Engineer: What surface does this antibody Fv cover on its target, a CsbD-like domain-containing protein from unclassified Acidobacteriota?

Target: MNNDILKGKWNQIKGDVRGWWSNLTDDDIQRIQGDQEKFIGVLQERYGYGREKAEQELTEFLNTPENQRHRRRAS

Starting design: VH: QVQLQESGPGLVQPSQSLSITCTVSGFSLTNYWVHWVRQSPGKGLEWLGVITRGGGTGYNAAFISRLSISKDNSKSQVFFKMNSLQTNDTAIYFCVRLPQAYDYNSYWGQGTLVTVSA VL: DVLMTQTPLSLPVSLGDQASISCRSSQTIDLKFFFVQFEWYLQKPGQSPKLLIYKVSNRFSGVPDRFSGSGSGTDFTLKISRVEAADLGVYYCFQSLFHEFTFGGGTKLEIK

Predicted starting complex, target first:
């Protein structure tokens, strides 16, 4: 009912986050906890993205199938 | 102006493969996703798949075993290939730029009719 | 898989009537997520679909204010306050939830 879809998938995807955004630390990834706004904040902090860019990059990541994520990195 | 244009074979025999090329203009494939949608009298609009600006692909689960999408950014072309066509795959096939955050324009190709018959 | 159930399948009206089209999703659609979308499209005879409404309730540029979208959770509605001949055609709801993209089955708005 009130299950947050991103939080529900977080354990499945967080390992791919490190490979996709190599500038994120383990601490950065842990504090996201599947929270959309924290994810945006971490991307802005480590990559210098504006809000629009961070949303676009996160959307790209979330819409890349798991079997394809390890071949790709954000710049 | 933004345009998408499909080029496909028209007629395909059962069990054969379908290849459609979408040529885009007015935008870069490195900045926008391209979706594939088909339309048939029995099912209306059916989403088939997408290729993202970074080249990732997503597919409708009903088609994932026989559909592949790829692109060539430098040629502004998106490629659709579907295997093992049957008569119920007869439809109009579209390549589409759908709304996304910060750009809610929707652009559809004119569509290409693909008829699957012996 | 997210299923989109659209009702009615056919909606005969007289010009000037109010029309109401329903779309129900099998999963909650929550717009707090920027990667979640819900849209309404109109396809007039012989044309490609055109966007009417994005993010449930926002009219796309050039769409008359007699069109309004509403809803939350799993239940969504498109209303047309006074149907004109130009409004006839097939209406589709569309959702993007994560990377699952789904059209509803369509509603044909036609003159009775």
């Amino acid at each position: 009912m009130n299950n947050d879809i991103l939080k529900g998938k977080w354990n499945q995807i967080k390992g791919d986050v490190r490979g996709w955004w190599s500038n994120l630390t383990d601490d950065d990834i842990q504090r996201i906890q599947g929270d959309q706004e924290k994810f945006i904040g971490v991307l802005q902090e480590r990559y210098g993205y504006g809000r629009e860019k961070a949303e676009q990059e996160l959307t790209e990541f979330l819409n890349t199938p798991e079997n394809q994520r390890h071949r790709r990195r954000a710049s | 102006q933004v345009q998408l244009q499909e080029s496909g074979p028209g007629l395909v025999q059962p069990s054969q493969s379908l290849s459609i090329t979408c040529t885009v203009s007015g935008f870069s494939l490195t900045n926008y996703w391209v979706h594939w949608v088909r339309q048939s009298p029995g099912k209306g609009l059916e989403w088939l798949g997408v290729i993202t600006r970074g080249g990732g692909t997503g597919y409708n689960a009903a088609f994932i075993s026989r559909l592949s999408i790829s692109k060539d950014n430098s040629k502004s072309q998106v490629f659709f290939k579907m295997n093992s066509l049957q008569t119920n795959d007869t439809a109009i096939y579209f390549c589409v730029r759908l709304p996304q955050a910060y750009d809610y324009n929707s652009y559809w190709g004119q569509g290409t009719l693909v008829t699957v018959s012996a | 898989d997210v299923l989109m159930t659209q009702t009615p399948l056919s909606l005969p009206v007289s010009l000037g009537d109010q029309a109401s089209i329903s779309c129900r999703s099998s999963q909650t659609i929550d717009l707090k997520f920027f990667f979640v979308q819900f849209e309404w499209y109109l396809q007039k005879p012989g044309q490609s679909p055109k966007l009417l409404i994005y993010k449930v309730s926002n009219r796309f540029s050039g769409v008359p204010d007699r069109f309004s979208g509403s809803g939350s959770g799993t239940d969504f509605t498109l209303k047309i306050s006074r149907v004109e001949a130009a409004d006839l055609g097939v209406y589709y709801c569309f959702q993007s939830l994560f990377h699952e993209f789904t059209f509803g089955g369509g509603t044909k708005l036609e003159i009775k």

Analyst: A mostly helical one, where hydrophobic I5, I40, L58 and L62 lie among polar and acidic residues such as Q36, E55, E60 and N63. Target residues have no prefix, while H: and L: mark the heavy and light chains, each numbered sequentially. All structures and outcomes here are computational estimates, and none is measured.

Engineer: What does F to L at position L:34 do?

Analyst: It scores below the start. In CDR-L1, the phenylalanine rests against Q36, I40, E55 and L58. Leucine loses I40 and L58, suggesting it is too small to fill this site.

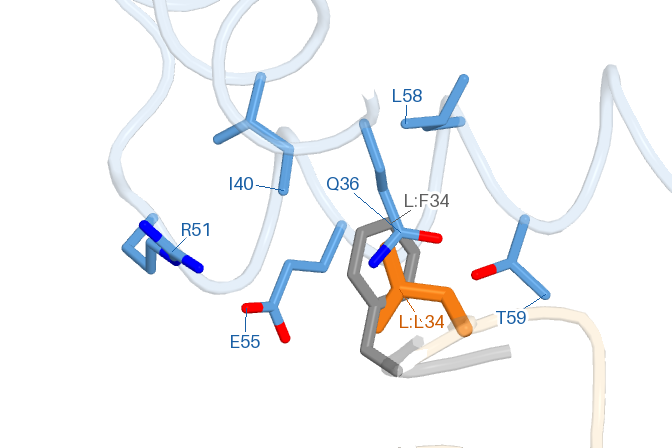
F to L at position L:34, old side chain gray and new orange, with target residues including Q36, I40 and L58 in blue. These views use one predicted model apiece and draw its polar contacts as dashes; only those that persist from model to model count as bonds in the text.

Engineer: And Y to D at position H:102, with F to W at position L:101?

Analyst: That ranks far lower, with no reliable placement on the target. The CDR-H3 tyrosine lies against E52 and hydrogen-bonds to E55, so aspartate may be repelled, though the tryptophan could also contribute.

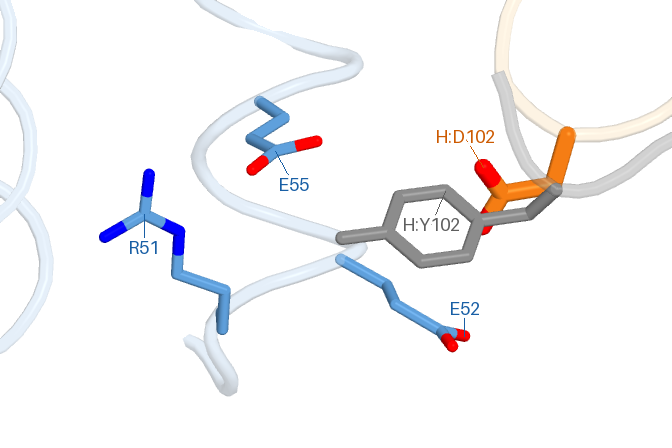
Y to D at position H:102, with R51, E52 and E55.

Engineer: What about F to W at position L:33 and F to V at position L:35?

Analyst: The variant is a far poorer predicted binder. The original rings cover D4, I5, Q36, T59 and L62 between them. The new binding geometry is uncertain, so contacts cannot explain the drop.

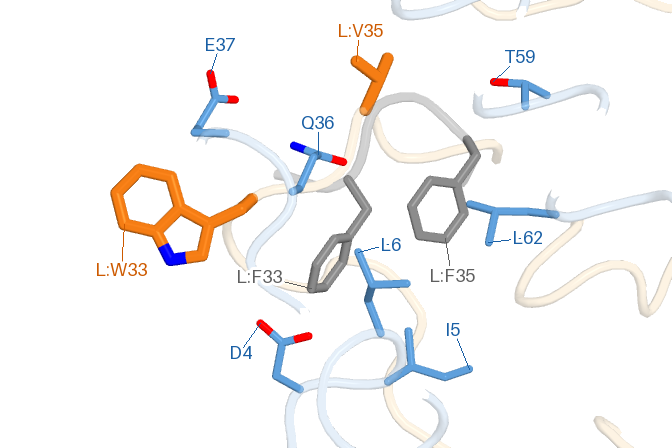
F to W at position L:33 and F to V at position L:35, overlaid on the earlier pose with I5, Q36 and L62.

Engineer: How about G to H at position H:56, with H to G at position L:99?

Analyst: It scores above the start and becomes the best design so far. In CDR-H2, histidine reaches W20, T64, Q68 and R71, where glycine only grazes the target. L:G99 gives up packing against N63 but keeps its backbone hydrogen bond. The histidine's reach may explain the gain, but neither mutation is isolated.

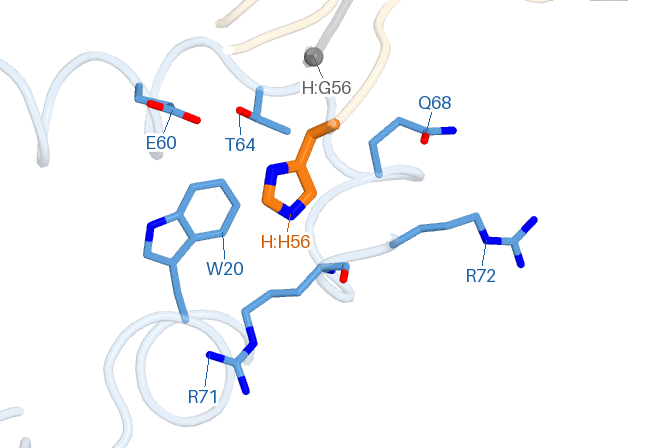
G to H at position H:56, with W20, T64, Q68 and R71.

Engineer: From there, R to D at position H:53 and V to E at position L:36?

Analyst: The pair scores far below the best design so far. Arginine forms salt bridges with E57 and E60, whereas aspartate puts a negative charge beside E60, a plausible penalty. Either residue at L:36 only brushes I5.

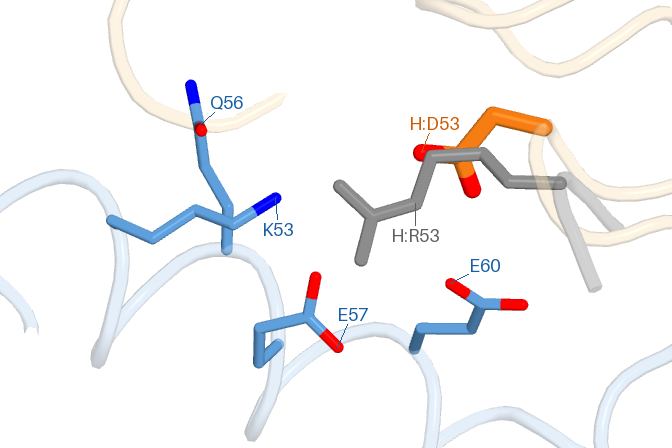
R to D at position H:53, with E57 and E60.

Engineer: And A to V at position H:101?

Analyst: It ranks about level, so alanine stays. Valine adds CDR-H3 packing against Q56 and T59, without evident benefit.

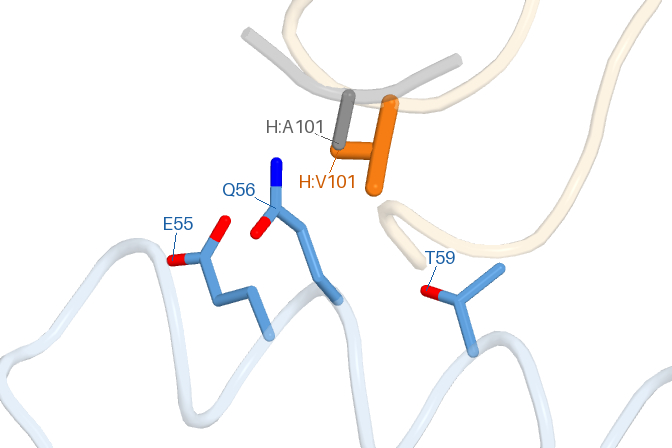
A to V at position H:101, with Q56 and T59.

Engineer: What about G to L at position H:54, with V to P at position L:36?

Analyst: This scores about the same, and neither is kept. Leucine meets E60, R72 and S75, but glycine's backbone bond to E60 disappears and L:F33 leaves D4 and I5. Proline makes no lasting contact. Gains and losses may cancel.

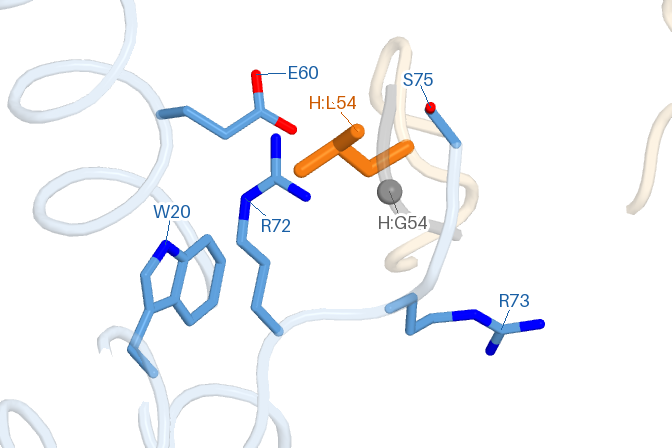
G to L at position H:54, with E60, R72 and S75.

Engineer: How do F to Q at position L:34 and G to A at position L:99 fare?

Analyst: They rank far lower, and the model finds no convincing arrangement. Removing the ring from I40 and L58 is a possible cause, though alanine's effect near N63 cannot be separated.

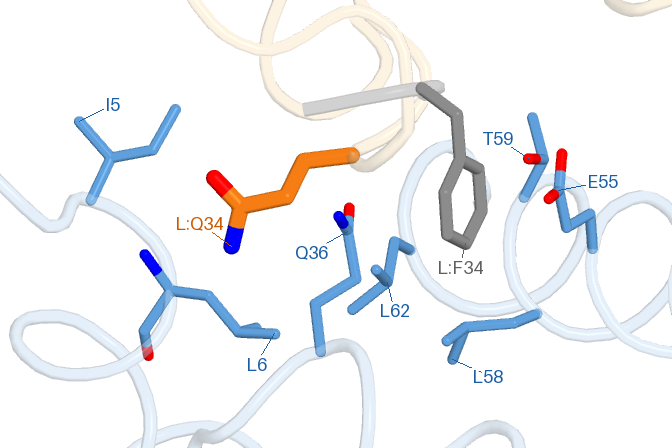
F to Q at position L:34, overlaid on the earlier pose with Q36, E55 and L58.

Engineer: And R to K at position H:53, with G to S at position H:58?

Analyst: This is a better predicted binder, and both mutations carry forward. Lysine preserves the salt bridges to E57 and E60, while serine settles against P65, which glycine hardly reaches. H:W33 also regains T59. Either mutation could be responsible.

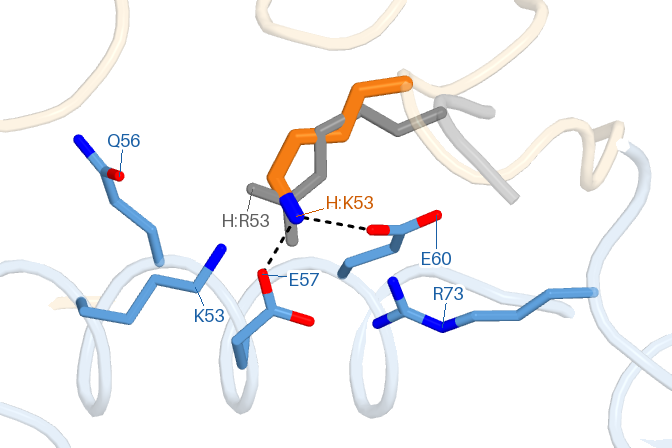
R to K at position H:53, with E57, E60 and R73.

Engineer: What about K to F at position H:53 and Y to Q at position H:102?

Analyst: They score far below the best design so far. Phenylalanine lies against Q56 and E60 but cannot form salt bridges. Glutamine keeps E52 but loses the tyrosine's packing and hydrogen bond with E55. Both losses may matter.

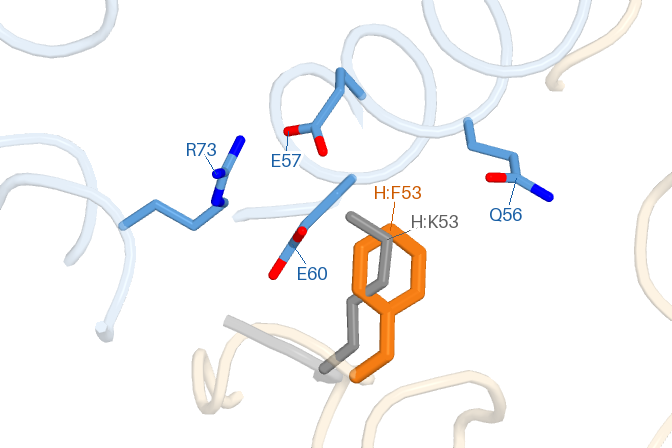
K to F at position H:53, with Q56, E57 and E60.

Engineer: And F to T at position L:34, with F to I at position L:101?

Analyst: The variant ranks lower. Threonine hydrogen-bonds to T59 but misses I40 and L58, and isoleucine has no stable contact. The polar bond seems not to replace the ring's hydrophobic packing.

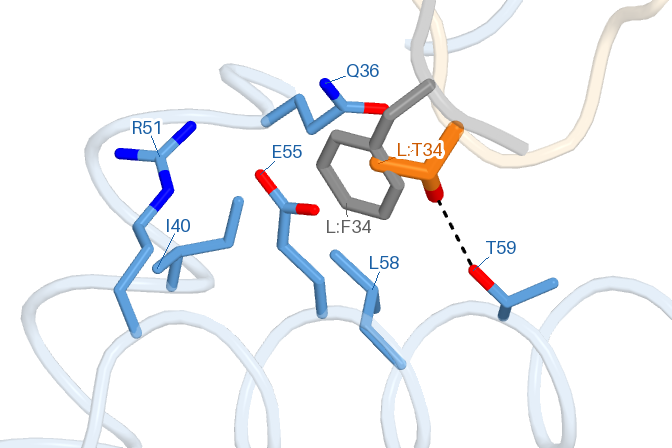
F to T at position L:34, with I40, L58 and T59.

Engineer: How about F to Y at position L:34, with L to T at position L:97?

Analyst: It is a poorer predicted binder. Tyrosine keeps I40 and hydrogen-bonds to E37 and R51, but loses L58, perhaps because accommodating the hydroxyl shifts the ring. Threonine also drops a faint contact with I5.

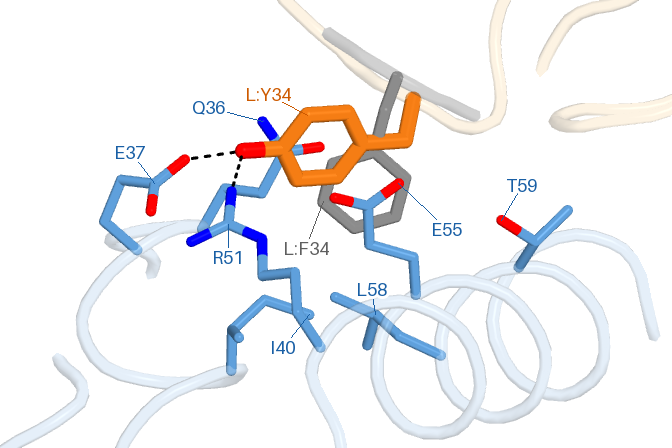
F to Y at position L:34, with E37, I40, R51 and L58.

Engineer: What of S to R at position H:58 and F to L at position L:35?

Analyst: That scores below the best design so far. Arginine retains P65 and bonds to the N63 backbone. Leucine holds T59 and L62 but loses I5 and L6, which may outweigh the added bond.

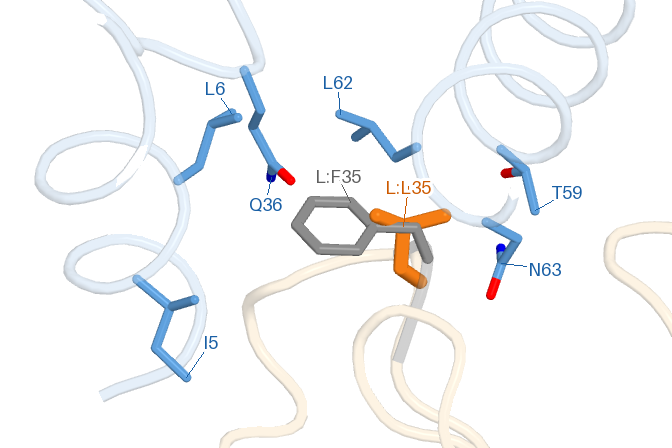
F to L at position L:35, with I5, L6, T59 and L62.

Engineer: And T to R at position H:52?

Analyst: It ranks far lower. Threonine hydrogen-bonds to E60. Arginine lies against E60 without a salt bridge and bonds to the N63 backbone instead. Its long, charged side chain may fit poorly, though the contacts do not explain so large a drop.

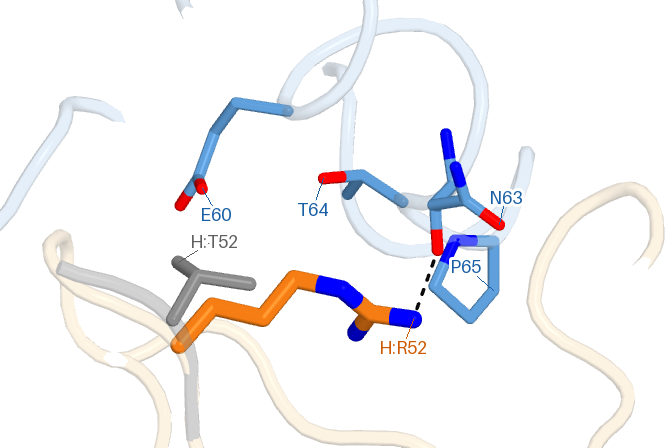
T to R at position H:52, with E60 and N63.

Engineer: What about F to Q at position L:34, with F to L at position L:98?

Analyst: The result is a far poorer predicted binder. Glutamine makes a backbone bond to Q36 but none of the ring's packing. In CDR-L3, leucine keeps I5 and K9 but loses L62. Reduced hydrophobic coverage is a likely cause.

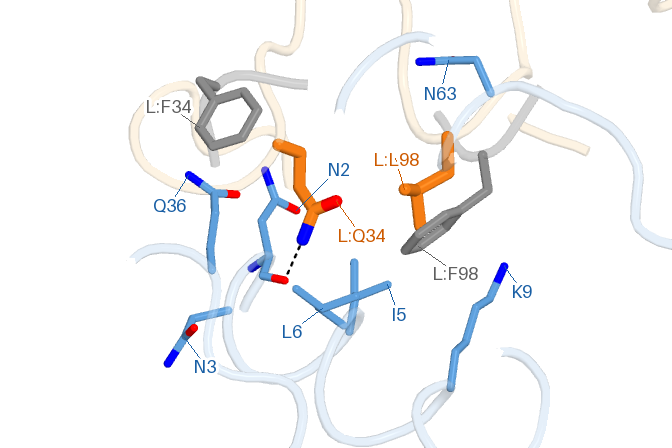
F to Q at position L:34 and F to L at position L:98, with I5, K9 and Q36.

Engineer: And T to L at position H:52?

Analyst: This ranks higher and becomes the best design so far. Leucine gives up the hydrogen bond to E60 but packs across E60, N63 and T64. H:W33 and the H:K53 backbone now bond to E60, although the lysine's salt bridge to it disappears. Nonpolar packing seems to suit this spot while neighbours satisfy the acid.

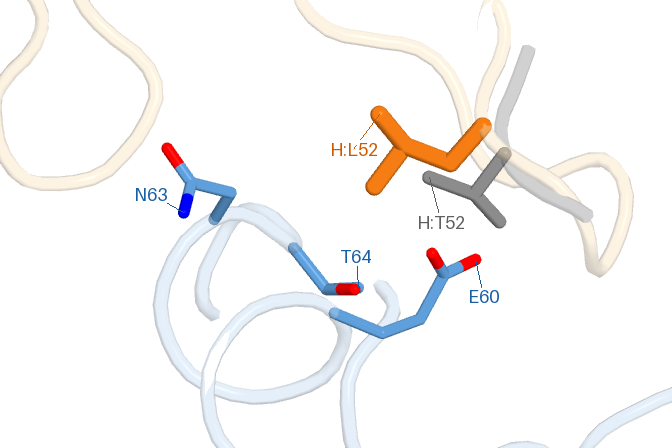
T to L at position H:52, with E60, N63 and T64.

Engineer: How about L to R at position H:52, with F to S at position L:35?

Analyst: It scores far below that design, with no dependable bound structure. Arginine already fares badly here alone, and serine probably cannot cover I5, L6, T59 and L62 as the ring does.

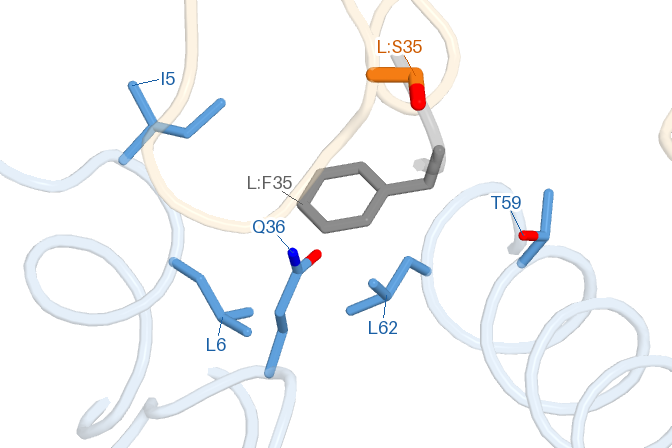
F to S at position L:35, overlaid on the earlier pose with I5, L6, T59 and L62.

Engineer: And F to V at position L:101?

Analyst: The ranking is essentially unchanged, and phenylalanine stays. It only skims N63 and valine makes no persistent contact, so little appears to be lost.

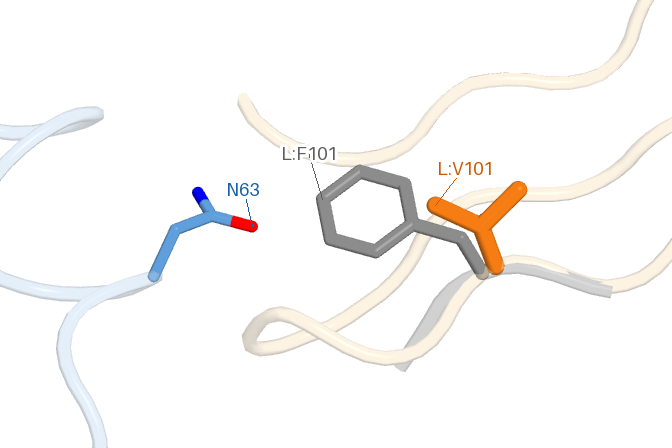
F to V at position L:101, with N63.

Engineer: Which design is best overall?

Analyst: The one carrying H:L52, H:K53, H:H56, H:S58 and L:G99. It ranks far higher than the start, with a confidently predicted interface.

Final design: VH: QVQLQESGPGLVQPSQSLSITCTVSGFSLTNYWVHWVRQSPGKGLEWLGVILKGGHTSYNAAFISRLSISKDNSKSQVFFKMNSLQTNDTAIYFCVRLPQAYDYNSYWGQGTLVTVSA VL: DVLMTQTPLSLPVSLGDQASISCRSSQTIDLKFFFVQFEWYLQKPGQSPKLLIYKVSNRFSGVPDRFSGSGSGTDFTLKISRVEAADLGVYYCFQSLFGEFTFGGGTKLEIK

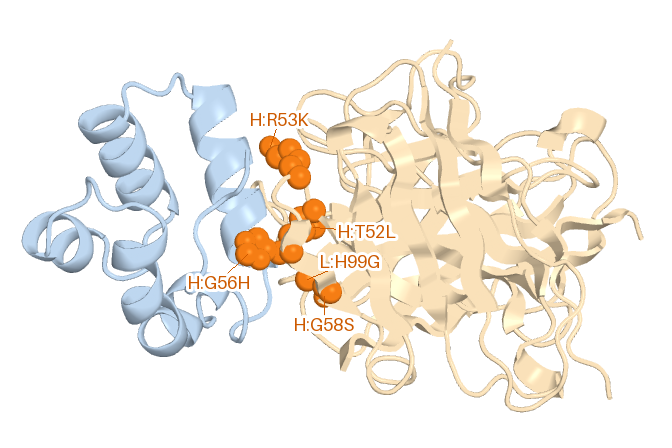
The final complex, target pale blue and binder pale orange, with side chains that differ from the start as orange spheres.

Engineer: So what does this target want from a binder?

Analyst: The predictions favor light-chain phenylalanines over its hydrophobic residues: L:F34 against I40 and L58, with L:F33, L:F35 and L:F98 around I5, L6 and L62. Every variant replacing one ranks lower, though only L:34 is changed alone.

On the heavy chain, they favor leucine at H:52, the only gain traced to a single mutation. Paired mutations suggest a positive residue at H:53 near E57 and E60, histidine at H:56 against W20, serine at H:58 against P65, and tyrosine at H:102 against E55. H:W33 and the L:G99 backbone supply hydrogen bonds to E60 and N63, respectively.

The predictions argue against arginine at H:52 and smaller or more polar residues at L:34, and, less directly, against acidic residues at H:53 or H:102, which face the target's glutamates.